Shaping a minibinder for GatB/Yqey

The starting design is a helical minibinder of 73 residues with no reliably predicted way of sitting on its target, the GatB/Yqey protein from Lentisphaera. The target sequence used here may be a single domain of that protein.

Target sequence: MKTRLMNDFKESMKNKDATKKAVVTEIRGAIKNKEINEKIEASDAQITAIIQKIQKEMHESLDAFKKAGNAEQVAELKARLEIVATYLPKEMDEEEMKSIIEQVVNDLEDKSMKNMGRTIASVKSQVEGAGYLVNGGKLSGLVKAALS

Starting design: SEESLSFKELWQRAQKAYKAVVRLLAAAGDTELIDELQEAFFELIDGADEGPESRRAIARFLRFLRRIRRRYR

Predicted starting complex, target first:
Amino acid sequence: MKTRLMNDFKESMKNKDATKKAVVTEIRGAIKNKEINEKIEASDAQITAIIQKIQKEMHESLDAFKKAGNAEQVAELKARLEIVATYLPKEMDEEEMKSIIEQVVNDLEDKSMKNMGRTIASVKSQVEGAGYLVNGGKLSGLVKAALS
Amino acid sequence: SEESLSFKELWQRAQKAYKAVVRLLAAAGDTELIDELQEAFFELIDGADEGPESRRAIARFLRFLRRIRRRYR
């Protein structure tokens, strides 16, 4: 991830892509800040969490600009959000997640609701290990249905 | 006073000042200076460590940011 961000910054300078430069600079700054504050080298998982936080903050700003009627800032922030999304894993689609849930549930000795938490944790671990984001609400609902 | 700061404190001050100055320049429409600051900040991130050369570079950047901010008081 860090190498990609460095290359994307250099490419954005050559192409004069101000929006991408701004997004990449914000992400790299947040990563460095965490690394200095905690005296660590950020893992890909930690970088993903940082980018997710930035995305959330951008959505909050977008809502505020929409409320204020600032069409120019809304358009700029939408463009930034599209770029941020390229640095995040995609959310696993429902059908793929159902397949993993079915596999995990079929391996249970007791297919009752008392195993719901353990099942959610196992499925979440597999989804994230495959390089996808998990929607917790969808996951919980699907696991509940599978155990009922 | 920058010379007495820990590396972490110096970095935090520089990053905070950077964000504040970029906001001021965006409101003023000075996109050329924003681009210059983004490139300078990129180089600081890339070379940031506890070494004296890095500390001096961060301190110089912070002083430059403070000069820009005073312009928009």
């Amino acid at each position: 991830m860090k190498t990609r961000l460095m290359n994307d910054f250099k490419e954005s300078m050559k192409n004069k892509d101000a929006t991408k430069k701004a997004v990449v600079t914000e992400i790299r700054g947040a990563i460095k800040n965490k690394e200095i504050n905690e005296k660590i080298e950020a893992s890909d998982a930690q970088i993903t969490a940082i980018i997710q936080k930035i995305q959330k903050e951008m959505h909050e700003s977008l809502d505020a600009f929409k409320k204020a009627g600032n069409a120019e800032q809304v358009a700029e922030l939408k463009a930034r959000l599209e770029i941020v999304a390229t640095y995040l894993p995609k959310e696993m689609d429902e059908e793929e997640m159902k397949s993993i849930i079915e596999q995990v549930v079929n391996d249970l000795e007791d297919k009752s609701m008392k195993n719901m938490g353990r099942t959610i944790a196992s499925v979440k671990s597999q989804v994230e290990g495959a390089g996808y984001l998990v929607n917790g609400g969808k996951l919980s609902g699907l696991v509940k249905a599978a155990l009922s | 006073s920058e010379e007495s700061l820990s590396f972490k404190e110096l970095w935090q001050r520089a990053q905070k000042a950077y964000k504040a100055v970029v906001r001021l320049l965006a409101a003023a429409g000075d996109t050329e200076l924003i681009d210059e600051l983004q490139e300078a900040f990129f180089e600081l991130i890339d070379g940031a460590d506890e070494g004296p050369e890095s500390r001096r570079a961060i301190a110089r950047f912070l002083r430059f940011l403070r000069r820009i901010r005073r312009r928009y008081r």

All structures and binding outcomes here are computed predictions, not measurements. Each design makes one or more swaps in the template, meaning the best binder so far.

1. How should F7Y rank against the starting design? Prediction: below it. The swap adds a hydroxyl to the ring of Phe7 in the binder's first helix. Neither version settles convincingly on the target, so there are no contacts to explain the drop, and Phe7 stays.

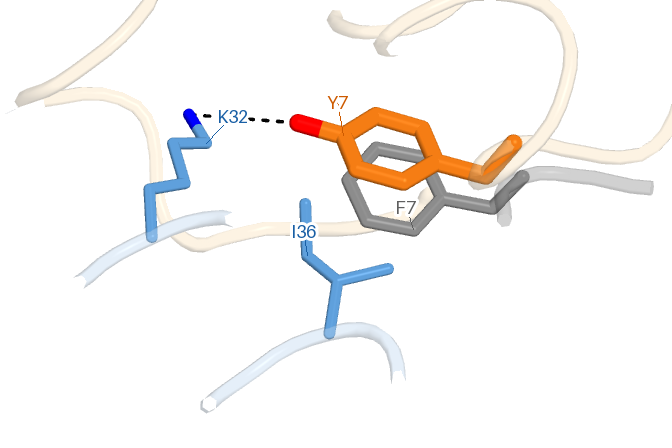
F7Y near target Lys32 and Ile36, with the old side chain in gray, the new one in orange and target residues in blue. In every panel, a dashed line is a polar contact in that particular model; the description keeps to bonds found in a majority of the models.

2. Is F42M a good idea or a bad one for binding? Prediction: a good one, as modelled affinity rises. The binder now has a defined placement, with Met42 in its second helix packed against target Phe9, Thr25 and Arg28. Methionine is slender and flexible, and may fit among these side chains where a rigid ring cannot. This design becomes the template.

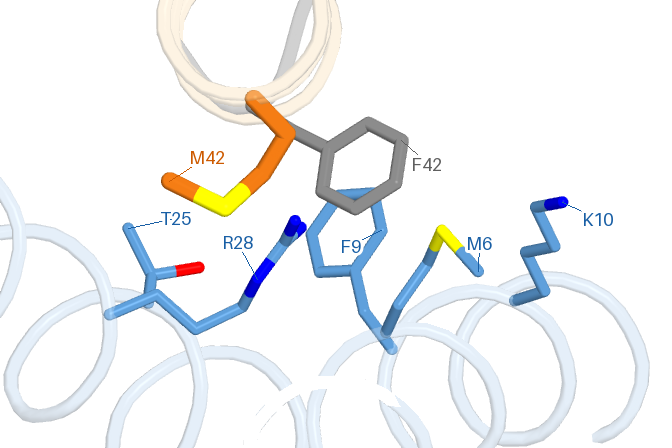
F42M with target Met6, Phe9, Lys10, Thr25 and Arg28.

3. Would A20R compromise the binder's hold? Prediction: unlikely; the hold is expected to stay about the same. Neither alanine nor the long, charged arginine makes a lasting target contact from this first-helix position, which probably explains the indifference. The template keeps Ala20.

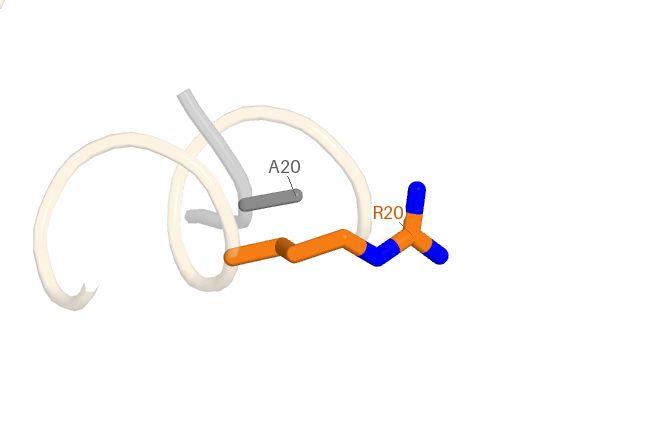
A20R, with no target residue close enough to draw.

4. Where should a design with both E2D and D35S rank against the template? Prediction: above it. Binder position 2, in a loop, has no steady target contact before or after. In the second helix, the salt bridge from Asp35 to target Lys21 gives way to hydrogen bonds between Ser35 and that lysine, one involving backbone. Binder Lys8 also gains a hydrogen bond to the backbone of target Asn37. The contacts point toward position 35, but neither swap is tested alone, and both carry forward.

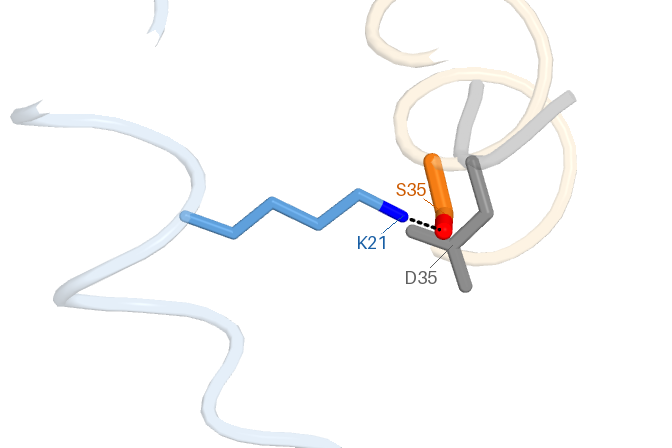
D35S beside target Lys21.

5. Does I45V help or hurt binding? Prediction: it helps, raising computed affinity. Ile45, in the binder's second helix, rests against target Arg28 and Lys32, while valine, one carbon smaller, touches only Lys32. Binder Gln15 also loses a hydrogen bond to the backbone of target Gly29. These losses do not explain the improvement. Val45 joins the template.

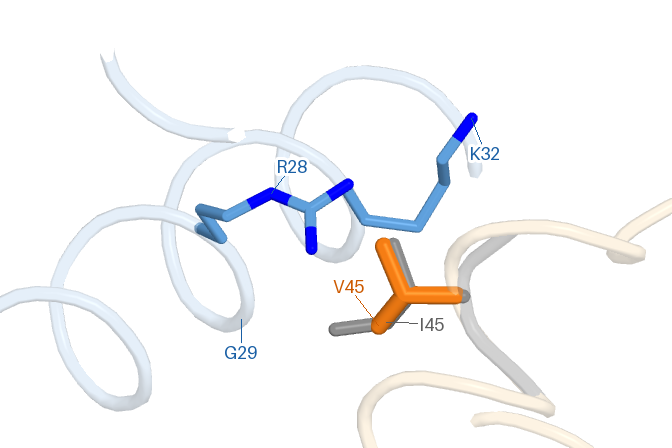
I45V with target Arg28, Gly29 and Lys32.

6. Would F7Y loosen the hold of the current template? Prediction: probably not; the modelled hold is much the same. Both rings lie against target Ile36, suggesting that the hydroxyl is tolerated in this setting. Binder Val45 picks up contact with target Arg28, and binder Val45 and Gly47 form backbone hydrogen bonds to target Lys32, yet these bring no clear benefit. Phe7 stays.

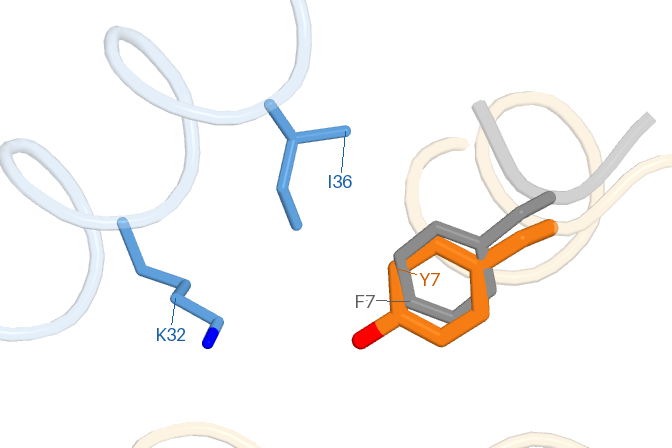
F7Y alongside target Lys32 and Ile36.

7. How should S35A together with M42I compare with the template? Prediction: far below it. In the template, Ser35 hydrogen-bonds to target Lys21 and Met42 nestles against target Phe9, Thr25 and Arg28. With both swapped, the binder can no longer be placed reliably. Alanine lacks serine's hydroxyl, and isoleucine branches next to the backbone where methionine is narrow, so either change or both could be responsible. Neither is kept.

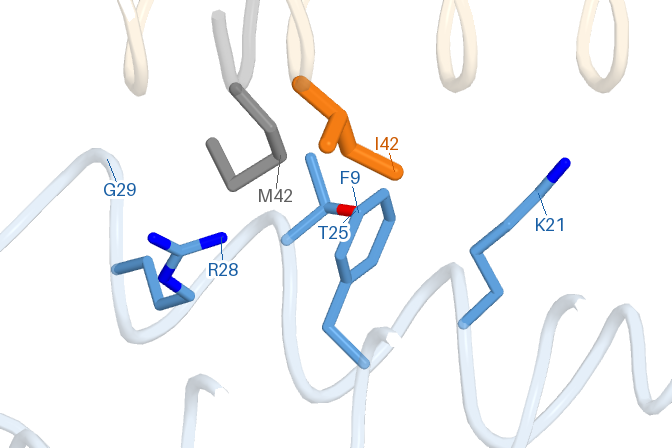
M42I with target Phe9, Lys21, Thr25, Arg28 and Gly29.

8. Is F41D a good move or a bad one? Prediction: a bad one, with a large drop in expected binding. Phe41, in the binder's second helix, lies over target Gly29, and with aspartate there the complex has no dependable arrangement. Glycine has no side chain, so it leaves a flat patch on a helix that a broad ring can cover. A short, charged aspartate probably covers it poorly and is costly to bury. Phe41 remains.

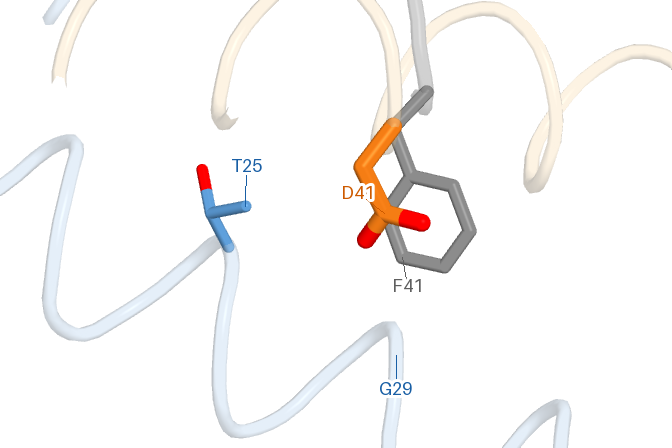
F41D near target Thr25 and Gly29.

9. Would Q38L plus M42L weaken the binder's grip? Prediction: yes, the computed grip is far weaker. Binder Gln38 sits one helical turn from Met42, and in the template both touch target Thr25. With two leucines, the binder's position becomes uncertain. The pair removes a polar amide and introduces branching at position 42, and this design cannot separate the two effects. The template is unchanged.

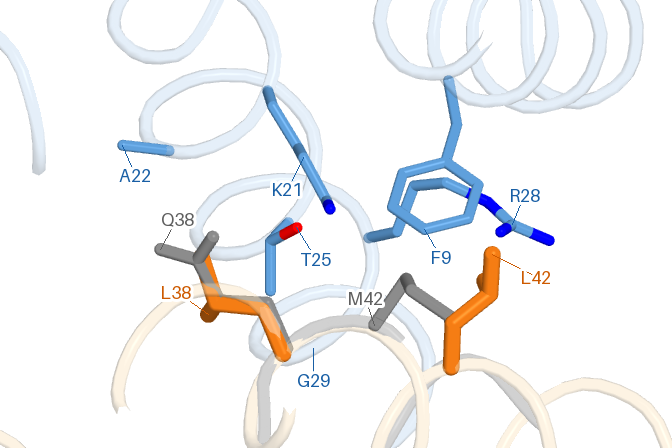
Q38L and M42L laid onto the template's pose, with target Phe9, Lys21, Ala22, Thr25, Arg28 and Gly29.

10. Where should F7P with A48N stand relative to the template? Prediction: below it. Binder Phe7 packs against target Ile36 and the binder's loop residue Ala48 against target Lys32, but neither replacement keeps a steady contact. Proline also tends to disturb helices, though the loss cannot be assigned to one swap. New contacts from binder Gln15 to target Gly29, and from binder Val45 to target Arg28 and Lys32, do not make up for it. Both swaps are dropped.

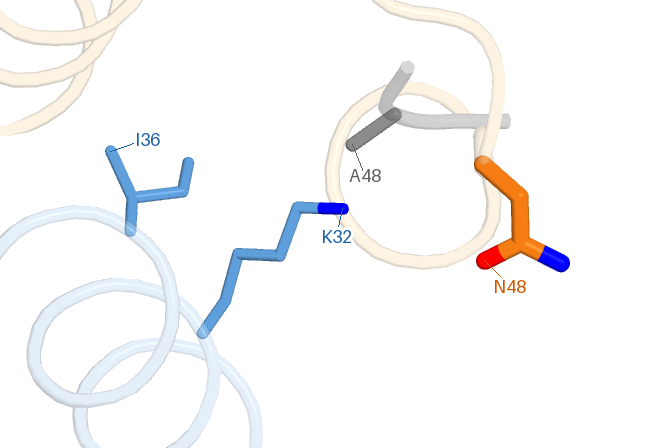
A48N with target Lys32 and Ile36.

11. Is K8R good or bad for binding? Prediction: neither, really, as modelled binding holds steady. Arginine at this first-helix position keeps the packing against target Ile36 and Asn37 but loses lysine's hydrogen bond to the Asn37 backbone. That bond seems dispensable when a similarly long, positive side chain fills the space. The template keeps Lys8.

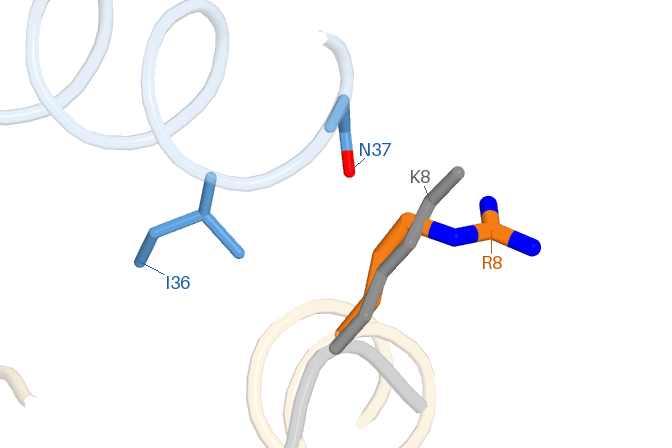
K8R beside target Ile36 and Asn37.

12. Would F7M compromise the hold on the target? Prediction: yes, the hold is expected to weaken. Methionine fails to keep the contact that binder Phe7 makes with target Ile36. Binder Val45 and Gly47 gain the same contacts as in design 6, where tyrosine keeps the Ile36 contact and ranks level. The comparison suggests that an aromatic ring meets Ile36 better than a flexible chain does. Phe7 stays.

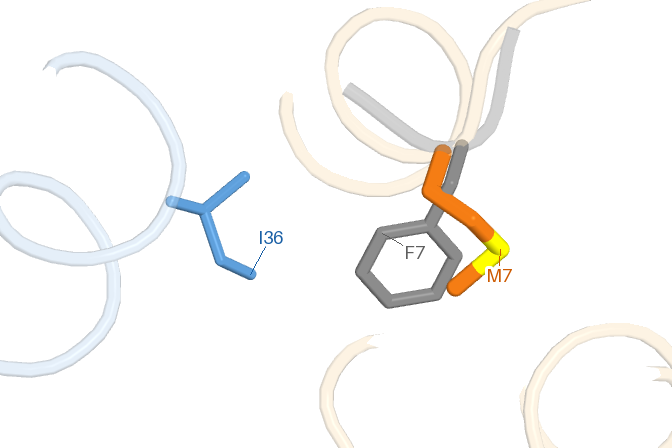
F7M next to target Ile36.

13. How should M42L alone rank against the template? Prediction: far below it. Binder Met42 touches target Phe9, Thr25 and Arg28, whereas the leucine version has no trustworthy placement. This swap is thus enough for a large loss like that of design 9, leaving the effect of Q38L unknown. Phenylalanine, isoleucine and leucine are all hydrophobic, yet no design carrying them here docks convincingly, so methionine's unbranched shape probably matters. Met42 is retained.

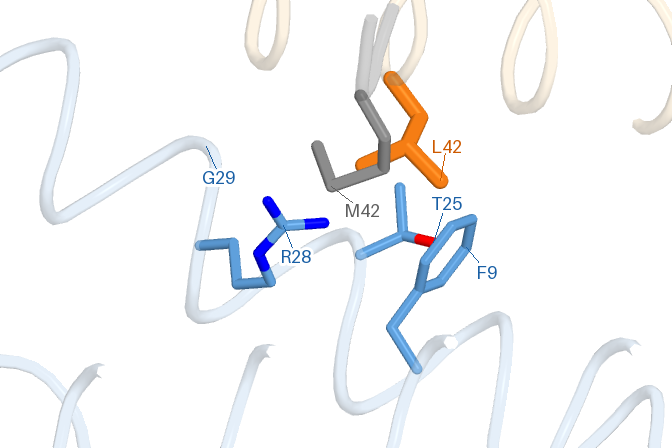
M42L with target Phe9, Thr25, Arg28 and Gly29.

14. Is Q15Y a good idea or a bad one? Prediction: a good one, with higher computed affinity. Gln15, in the binder's first helix, touches and hydrogen-bonds to target Asn33. Tyrosine gives up the bond but packs against both Asn33 and Gly29, while binder Lys8 loses contact with target Ile36. The ring plausibly covers more of the exposed surface around the glycine, as binder Phe41 seems to do. Tyr15 enters the template.

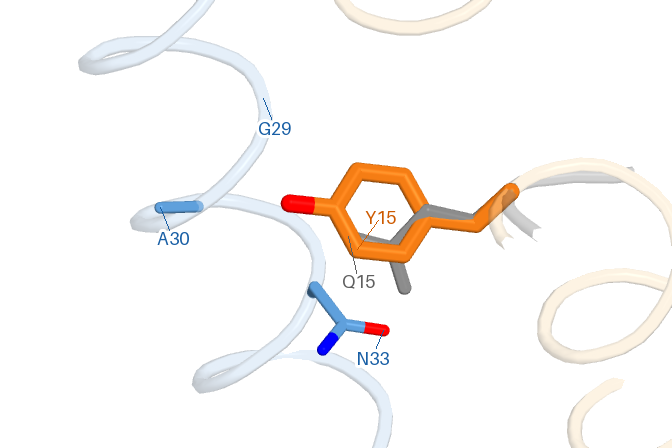
Q15Y with target Gly29, Ala30 and Asn33.

15. Would F61L loosen the binder's hold? Prediction: unlikely; the modelled hold hardly changes. Position 61 lies in the binder's third helix, and neither side chain consistently reaches the target. Trading one hydrophobic residue for another away from the interface appears to be tolerated. Phe61 stays.

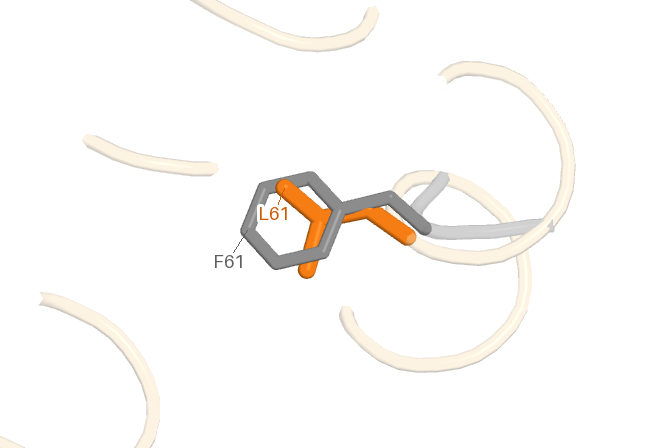
F61L, with no target residue near enough to show.

16. Where should Q38E rank against the template? Prediction: about level with it. Glutamate has nearly the same shape as binder Gln38, keeps its contact with target Thr25 and adds one with target Ala22. The position seems to accept a negative charge without profiting from it, and the template keeps Gln38.

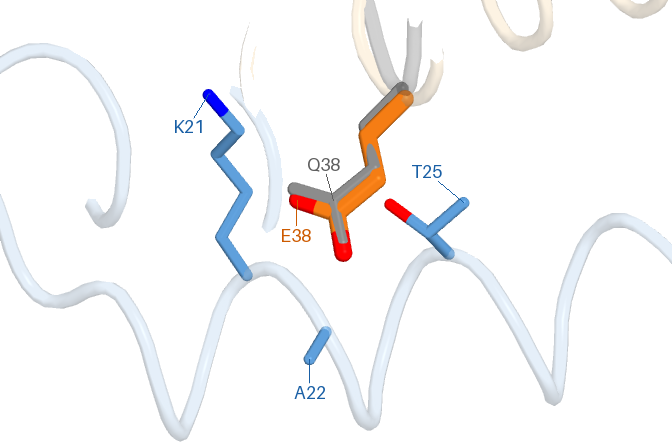
Q38E with target Lys21, Ala22 and Thr25.

17. Does I34V help or hurt? Prediction: neither, as expected binding stays about the same. Although position 34 is in the binder's second helix, neither isoleucine nor valine has a stable target contact there. Binder Glu39 loses its packing against target Lys21, apparently at little cost. Ile34 remains.

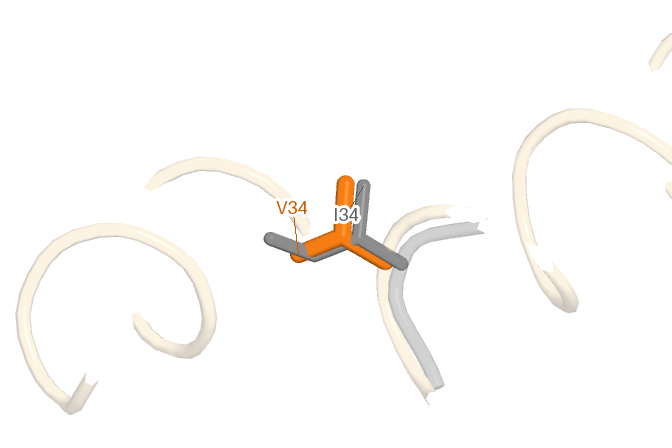
I34V, with no target residue close enough to appear.

18. Would T31K weaken the grip on the target? Prediction: probably not; the computed grip is much the same. Neither threonine nor lysine engages the target steadily from this spot early in the binder's second helix, so the added charge probably has little to act on. The swap is not carried forward.

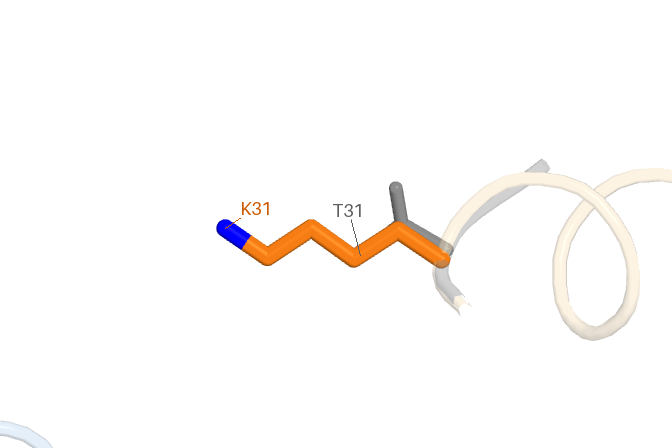
T31K, with no target residue near enough to draw.

The best design overall is design 14, which carries E2D, Q15Y, D35S, F42M and I45V. It is predicted to bind far better than the starting design, and its interface is modelled with confidence.

Final sequence: SDESLSFKELWQRAYKAYKAVVRLLAAAGDTELISELQEAFMELVDGADEGPESRRAIARFLRFLRRIRRRYR

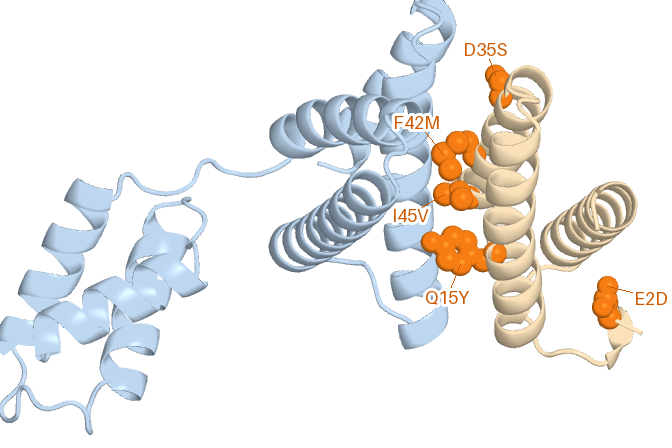
The whole final complex, with the target in pale blue, the binder in pale orange and side chains that differ from the start as orange spheres.

So what does this target want? The predictions favor two binder helices laid against a helical surface. On the second helix, the clearest preference is for flexible, unbranched Met42 against target Phe9, Thr25 and Arg28. Next to it, aromatic Phe41 covers target Gly29, and Tyr15 from the first helix brings a second ring to the same glycine. Compact Val45 is favored over isoleucine beside target Lys32. On the first helix, an aromatic residue at position 7 meets target Ile36. Binder Trp11 touches target Lys32, Asn33 and Ile36 and hydrogen-bonds to Asn33, though no swap tests its importance.

Polar side chains complete the modelled interface. Binder Ser35 hydrogen-bonds to target Lys21, glutamine or glutamate at position 38 rests on target Thr25, and lysine or arginine at position 8 lies against target Asn37. Binder Gln12 hydrogen-bonds to that asparagine, while binder Glu39 and Asp46 form salt bridges with target Lys21 and Arg28 respectively, although these three positions are also untested.

The predictions argue against leucine or phenylalanine at binder position 42, aspartate at 41 and methionine at 7. Isoleucine at 42 and proline at 7 are suspect too, but appear only in paired swaps. The single swaps away from the interface change little, so the predictions favor attention to side-chain shape on the contact face, especially around target Phe9, Thr25 and Gly29.